The binder, an antibody Fv, covers a short helix and the neighbouring loops and strands of a PrcB C-terminal domain-containing protein from Galbibacter. Every structure and binding outcome here comes from computation, not experiment.

Target: MFSCTEKKNNSEVIQPVEFSTLSQGDLNGNGDEGIEKSKLIITDKKVFTVLLSKMNTINDEVSPIPMVDFDENIVLAVFDDVKSHGGHSIDITKVTEQEDRFLVQIERLNTGGMLTVITQPYHLVMIPKTTKPIIFKEI

Starting design: VH: QVQLQQSGAELMKPGASVKISCKATGYISEIDISEWVKQRPGHGLEWIGEIFPQLGFINYNEKFKGKATFTADTSSNTAYMQLSSLTSEDSAVYYCARVIFTPRGRMMYWGQGTSVTVSS VL: DIKMTQSPSSMYASLGERVTITCKASQDIENDLSWFQQKPGKSPKTLIYRTSNLMDGVPSRFSGSGSGQDYSLTISSLEYEDMGIYYCLQSSDLTPTFGSGTKLEIK

The predicted pose of the binder on its target:
């Protein structure tokens, strides 16, 4: 129904943003990759190359190396703390465009893993390039 | 508004070491790289290297390996460069720069320079 | 190391004149070239990164172009405040290298 009475025309227009996973899982180098808990907005090939080199310092966690055209795309990277057990994850689950920003939703899971392994959860995604501010929101 | 303040001029004897600081003030929100540049009188600019503290990354120009050492204190937003075994060739103005990557593009800021003079 | 050949080494130009400064790399640098301005006694100021991206606060009379090995900085209409030394910098490899500089003077 094309309604003309209650139509909102405001700054909170929300649209979904398609994103694709470049890599997700755990770093398995017992924290020796030297990557802190972080939420990164990567707009430059040099930064991305450095990040991948650090992630692959101990194990080839991201293989093959993803190719990203930074004239057209941005990479979002989220890293959790180093964990003493498995069963954790950190995920970008939703990206939405608002009038003045992009909102990136992050979700952490802990399924109570029983294996005593040192892991560091991460998620790398690619989104279309934007000049709007990018704000992370944890659920 | 980001501003970079470098430590003051240094008069040094040959064989000594000097440590130059570069403190950032203002809002620094994202990924940043500290870069170091040498300029001798009457010469151009020479790239020394860079430090990317958030990822534990340091990259030296081969010419300056063993001469320059980079460190950073992220809690004070300060980058450091130490020059060791000083000679007259090390007499120069040294600049720091901060490159910040944002969705709007790169933001790049320069310090005011630190003059190092190595006496004979 | 990638050698950057910057031309001219110095030049005189009149107010309002179009000025072009060039840098040639010894190999393809894939548009990873920046331009800097340095006034006497001052630190460098970044004008342009990745060939043509104008830094925030830099006047629109500055523009950059090029590809492969050949790059240019253009000032469309010269102003007194534009006097100084201009440097290019390639950042394509692990050891960025500066051009030798172009001194721009107003006659």
């Amino acid at each position: 129904m094309f309604s003309c009475t209650e139509k909102k025309n405001n700054s909170e227009v929300i649209q979904p943003v398609e994103f694709s996973t470049l890599s997700q899982g755990d770093l398995n180098g017992n924290g020796d990759e030297g990557i802190e808990k972080s939420k990164l907005i990567i707009t430059d090939k040099k930064v991305f190359t450095v990040l991948l080199s650090k992630m692959n310092t101990i194990n080839d966690e991201v293989s093959p190396i993803p190719m990203v055209d930074f004239d057209e795309n941005i990479v979002l990277a989220v890293f959790d703390d180093v964990k003493s057990h498995g069963g954790h994850s950190i995920d970008i689950t939703k990206v939405t465009e608002q009038e003045d920003r992009f909102l990136v939703q992050i979700e952490r899971l802990n399924t109570g893993g029983m294996l005593t392994v040192i892991t560091q959860p991460y998620h790398l995604v690619m989104i279309p390039k934007t000049t709007k501010p990018i704000i992370f929101k944890e659920i | 508004q980001v501003q970079l303040q470098q430590s003051g001029a240094e008069l040094m004897k040959p064989g000594a070491s000097v440590k130059i600081s570069c403190k950032a003030t203002g809002y620094i929100s994202e990924i940043d790289i500290s870069e170091w540049v040498k300029q001798r009188p009457g010469h151009g600019l020479e790239w020394i290297g860079e430090i990317f503290p958030q990822l534990g990354f340091i990259n030296y120009n081969e010419k300056f390996k063993g001469k320059a050492t980079f460190t950073a204190d992220t809690s004070s937003n300060t980058a450091y460069m130490q020059l060791s075994s000083l000679t007259s060739e090390d007499s120069a103005v040294y600049y720091c720069a901060r490159v910040i990557f944002t969705p709007r593009g790169r933001m790049m800021y320069w310090g005011q320079g630190t003059s190092v003079t190595v006496s004979s | 190391d990638i050698k950057m050949t910057q031309s001219p080494s110095s030049m005189y130009a009149s107010l309002g004149e179009r000025v072009t400064i060039t840098c040639k790399a010894s190999q393809d640098i894939e548009n990873d070239l920046s331009w800097f301005q340095q006034k006497p006694g001052k630190s460098p100021k970044t004008l342009i990164y990745r060939t043509s991206n104008l830094m925030d606060g830099v006047p629109s009379r500055f523009s950059g172009s090029g590809s492969g090995q050949d790059y240019s900085l253009t000032i469309s209409s010269l102003e007194y405040e534009d006097m100084g030394i201009y440097y290019c910098l390639q950042s394509s490899d692990l050891t960025p290298t500066f051009g030798s500089g172009t001194k721009l003077e107003i006659k």

H: and L: mark the binder's heavy and light chains, and target residues have no prefix. Numbering runs sequentially along each chain. Each design is compared with the parent sequence, the best so far.

## Design 1

H:Pro103Ser replaces a CDR-H3 proline resting on Thr131 and Ile134. Does predicted binding go up, down or stay flat?

It stays about flat, so the parent sequence is kept. Serine still touches Ile134 and hydrogen-bonds to the Lys132 backbone, perhaps offsetting the lost ring.

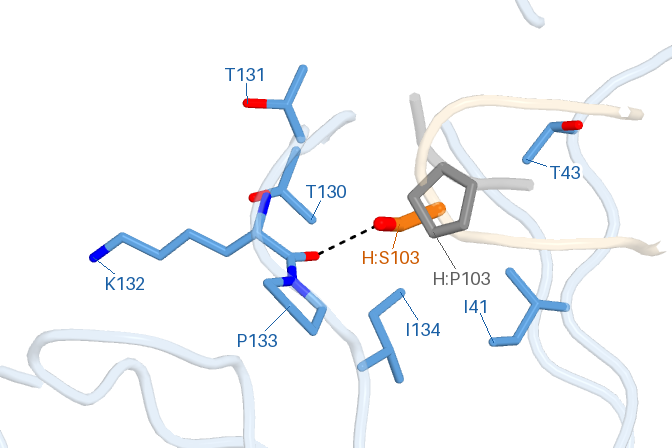
H:Pro103Ser near Thr131, Lys132 and Ile134, with the old side chain gray, the new one orange and the target blue. Dashes in these pictures mark polar contacts in a single prediction; the description keeps to bonds found in a majority of the models.

## Design 2

H:Leu55Asp, H:Phe101Asn and H:Pro103Phe alter residues lying against Val50 and Leu51, Asp44 and Val47, and Thr131 and Ile134, respectively. Does this hurt predicted binding?

Yes, badly. No reliable pose emerges. Polar groups probably suit the greasy helix face poorly, though no single substitution can be blamed.

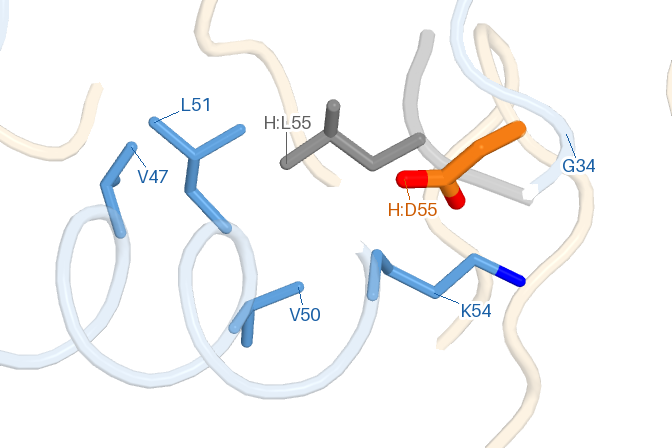
H:Leu55Asp, overlaid on the earlier pose, near Val50, Leu51 and Lys54.

## Design 3

H:Ile31Val and H:Phe101Arg change two residues touching Val47, while H:Arg106Pro changes Asp44's salt-bridge partner. Is this design expected to hold on more tightly?

Seemingly not; its grip loosens sharply, and its placement is uncertain. Losing both the charge pair and nonpolar cover for Val47 may explain why.

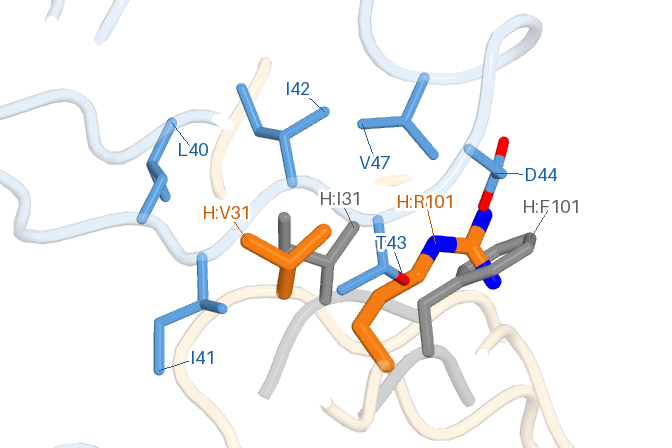
H:Phe101Arg and H:Ile31Val near Asp44 and Val47.

## Design 4

H:Arg104Lys swaps one positive residue for another where arginine leans on Thr131. Does it reduce predicted binding?

No, it increases it, and this becomes the parent sequence. The lysine only grazes Lys129 and Thr131, but H:Pro103 now meets Lys129 and forms a backbone hydrogen bond with it. The slimmer side chain may let the loop settle better.

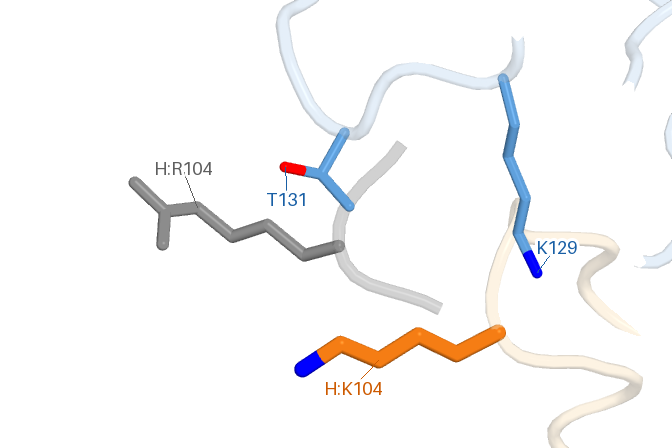
H:Arg104Lys near Lys129 and Thr131, with the old binder overlaid on the new pose.

## Design 5

H:Gln54Tyr and H:Leu55Ser change residues that brush Ser38 and Leu40 and cover Val50 and Leu51, respectively. H:Thr102Gln and H:Pro103Thr change those making backbone hydrogen bonds to Thr43 and Lys129. Which is predicted to bind more strongly, this design or its parent?

The parent, by far. The Thr43 bond survives, but H:Ser55 trades the nonpolar pair for Lys54, and H:Thr103 leaves Lys129, bonding to the Thr131 backbone instead. Either change could contribute.

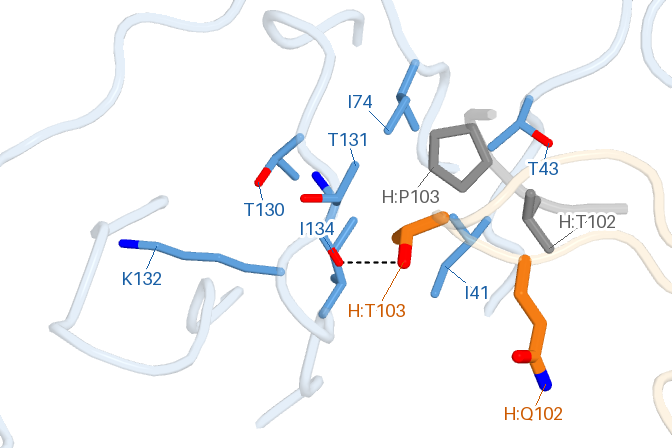
H:Pro103Thr and H:Thr102Gln near Thr43, Thr131 and Ile134, with the old binder overlaid on the new pose.

## Design 6

H:Phe101Tyr alters the ring over Asp44 and Val47, while H:Arg106Glu and L:Glu30Ser replace the salt-bridge partners of Asp44 and Lys45. H:Asn59Gln changes a residue without steady contact. Is the prediction a gain, a loss or a wash?

A loss. Tyrosine keeps the ring's contacts, but H:Glu106 puts negative charge beside Asp44, a likely source of repulsion. The pose shifts, breaking the H:Glu50 salt bridge to Lys46 and the backbone bonds to Thr43 and Lys129.

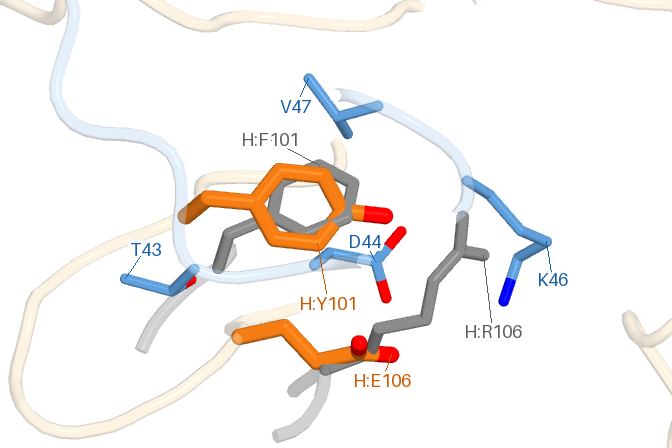
H:Phe101Tyr and H:Arg106Glu near Asp44, Lys46 and Val47.

## Design 7

H:Leu55Lys replaces the leucine on Val50 and Leu51, and H:Thr102Ser and H:Pro103Gln replace the residues bonded to Thr43 and Lys129. Does modelled binding rise, fall or stay level?

It falls steeply, leaving no dependable pose. Disturbing the helix contact and CDR-H3 together may be too much.

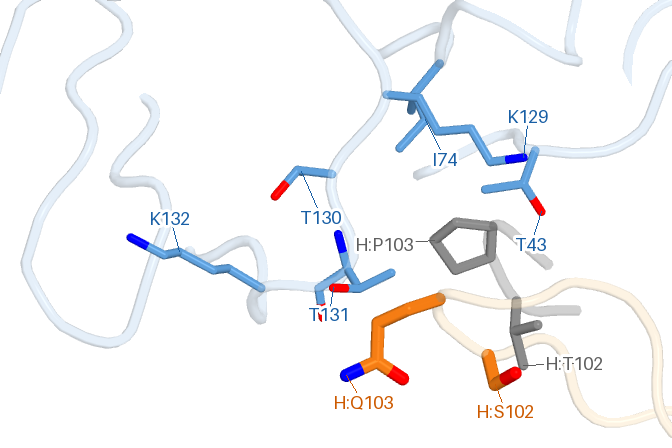
H:Pro103Gln and H:Thr102Ser, overlaid on the earlier pose, near Thr43, Lys129 and Thr131.

## Design 8

H:Phe57Ile, H:Pro103Ile and H:Arg106Tyr change residues contacting Val50, the Lys129 loop and Asp44, respectively. L:Asp93Ile changes one skimming Lys46. Is binding predicted to suffer?

Yes, severely, and the model cannot place the binder with confidence. Added hydrophobicity apparently cannot replace the original shapes and charges.

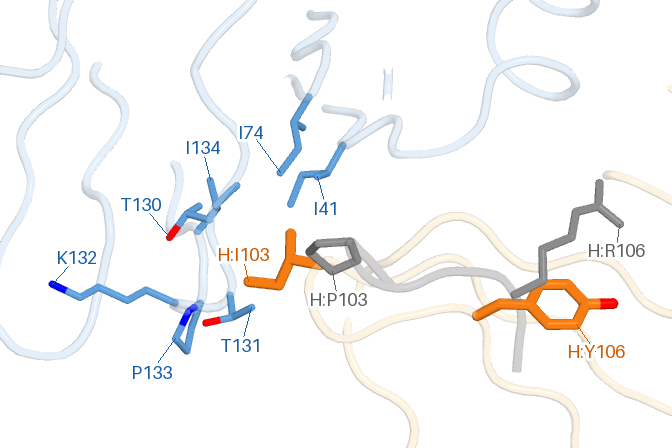
H:Pro103Ile and H:Arg106Tyr, with target residues including Ile74, Thr131 and Ile134.

## Design 9

H:Leu55Lys now comes alone, at the CDR-H2 position covering Val50 and Leu51. Is the predicted hold any tighter?

Seemingly not; it is far looser, with no settled pose. Lysine would bring charge onto a nonpolar patch near the target's own Lys54. This substitution alone could account for Design 7, and the designs with aspartate or serine here also fit a need for hydrophobic cover.

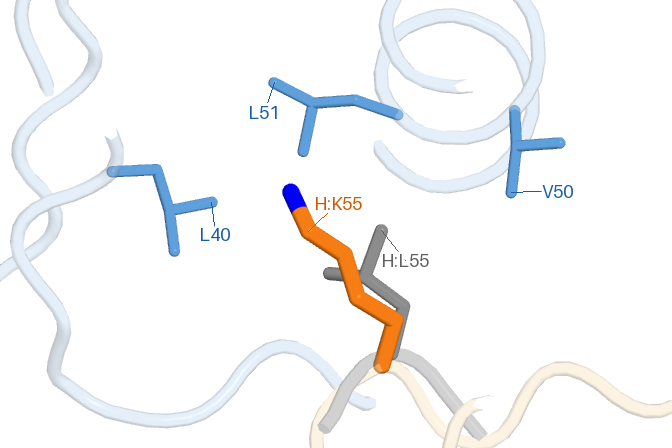
H:Leu55Lys, overlaid on the earlier pose, near Leu40, Val50 and Leu51.

## Design 10

H:Leu55Lys and H:Pro103Gln again change the contacts with the helix and the Lys129 loop. They join L:Glu30Ser, at Lys45's salt-bridge partner, and L:Asp32Tyr, at a residue without lasting contact. Is computed binding reduced?

Yes, greatly, and no convincing complex forms. Since H:Leu55Lys does this by itself, we learn little about the others.

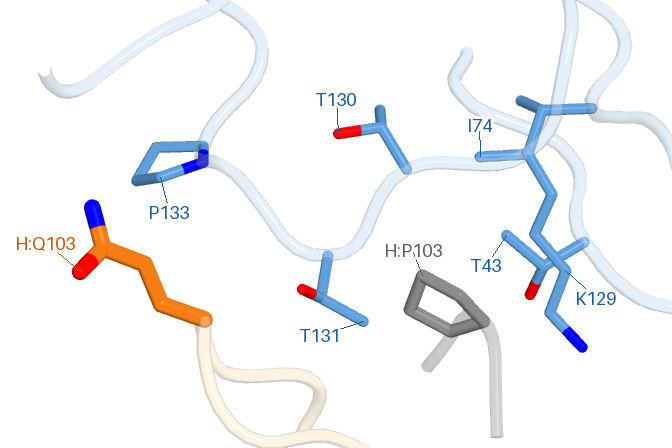
H:Pro103Gln, overlaid on the earlier pose, near Thr43, Lys129 and Thr131.

## Design 11

L:Pro96Tyr replaces a CDR-L3 proline that just reaches Lys46. H:Ser29Phe, H:Met108Phe and L:Leu33Val change residues with no steady target contact. Which does the prediction rank higher, this design or its parent?

This design appears stronger, and all four substitutions carry forward. Tyrosine lies against Lys46 and hydrogen-bonds to it, pairing a ring with lysine's carbon chain and a hydroxyl with its amine. That is a plausible cause, although the other three, still out of contact, could help indirectly.

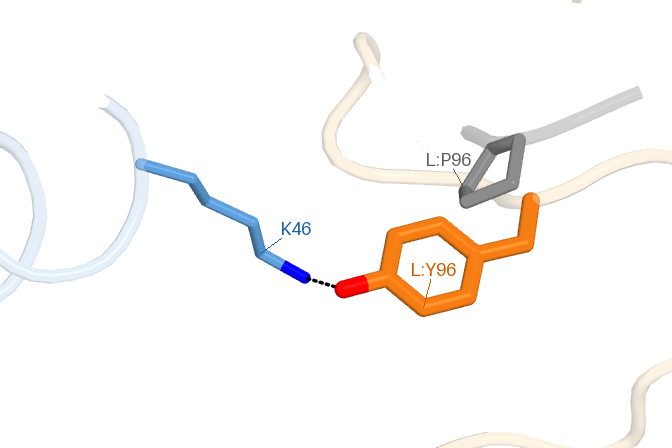
L:Pro96Tyr beside Lys46.

## Design 12

H:Ile31Leu and H:Phe57Ile change residues resting on Ile42 and Val47, and on Val50. H:Thr102Ile alters the residue bonded to Thr43, and L:Asp93Asn one at the edge of Lys46. Should we expect a gain, a loss or a wash?

A large predicted loss, without a trustworthy pose. The helix contacts stay hydrophobic in character, so shape may matter too, but the four effects cannot be separated.

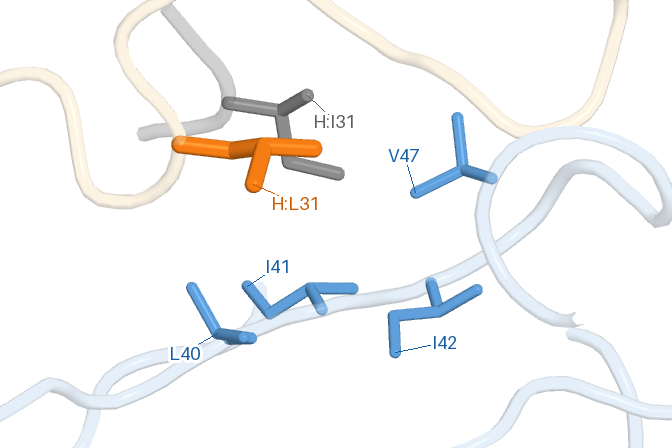
H:Ile31Leu near Leu40, Ile42 and Val47.

## Design 13

H:Gln54Lys, H:Phe57Leu and H:Pro103Gln change residues meeting the Glu36 backbone, Val50 and Lys129, respectively. L:Ser52Asp changes one with no steady contact. Is predicted binding up, down or flat?

Far down, with the pose unresolved. Every design lacking the H:Phe57 ring has fared this way, which suggests it matters, though it is never changed alone.

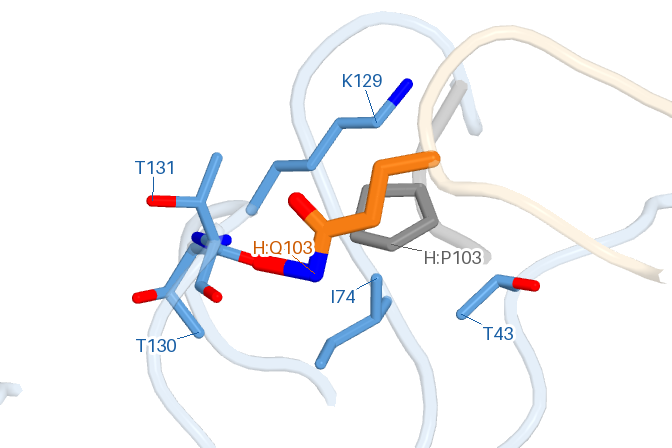
H:Pro103Gln near Thr43, Lys129 and Thr131.

## Design 14

H:Glu30Asp shortens a residue lying on Ile41, while H:Ile33Val and H:Pro53Ile change residues lightly touching Val47 and Glu36. Does this harm predicted binding?

No, it helps, and all three are kept. Aspartate only brushes Lys39 and Leu40, and the other two make no steady contact. H:Phe52, however, gains contacts with Lys46 and Val50, perhaps because its surroundings let it sit closer. Other contacts disappear, so the explanation is incomplete.

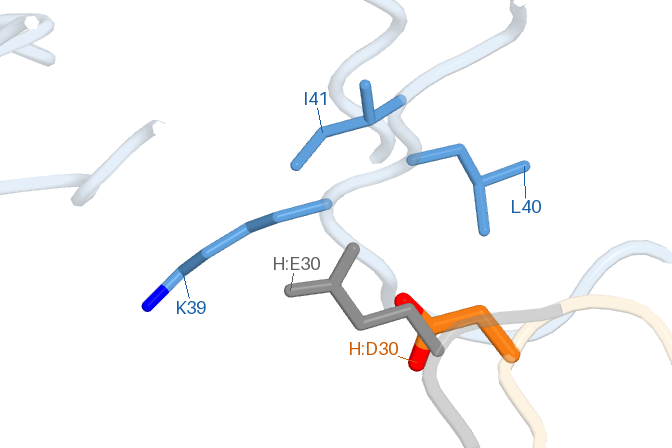
H:Glu30Asp near Lys39, Leu40 and Ile41.

## What the predictions favor

Design 14, which includes the substitutions of Designs 4 and 11, is the best overall and is predicted to bind far better than the start.

Final design: VH: QVQLQQSGAELMKPGASVKISCKATGYIFDIDVSEWVKQRPGHGLEWIGEIFIQLGFINYNEKFKGKATFTADTSSNTAYMQLSSLTSEDSAVYYCARVIFTPKGRMFYWGQGTSVTVSS VL: DIKMTQSPSSMYASLGERVTITCKASQDIENDVSWFQQKPGKSPKTLIYRTSNLMDGVPSRFSGSGSGQDYSLTISSLEYEDMGIYYCLQSSDLTYTFGSGTKLEIK

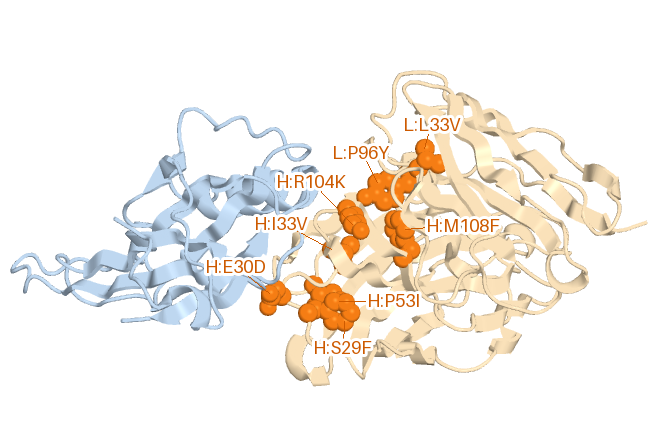
The final complex, with the target pale blue, the binder pale orange and side chains differing from the start as orange spheres.

The predictions favor nonpolar cover for Val47, Val50 and Leu51, supplied by H:Ile31, H:Leu55 and the rings of H:Phe52, H:Phe57 and H:Phe101. Around that patch, they favor complementary partners: H:Glu50 and L:Tyr96 for Lys46, H:Arg106 for Asp44, and L:Arg50 for Asp71. In CDR-H3, H:Thr102 and H:Pro103 make backbone bonds to Thr43 and Lys129, with lysine preferred over arginine at H:104.

The clearest thing to avoid is lysine at H:55. Less certainly, the predictions discourage other polar residues there, negative charge beside Asp44, and removing the rings at H:57 or H:101. The modelled gains all come from keeping these central residues and adjusting their surroundings.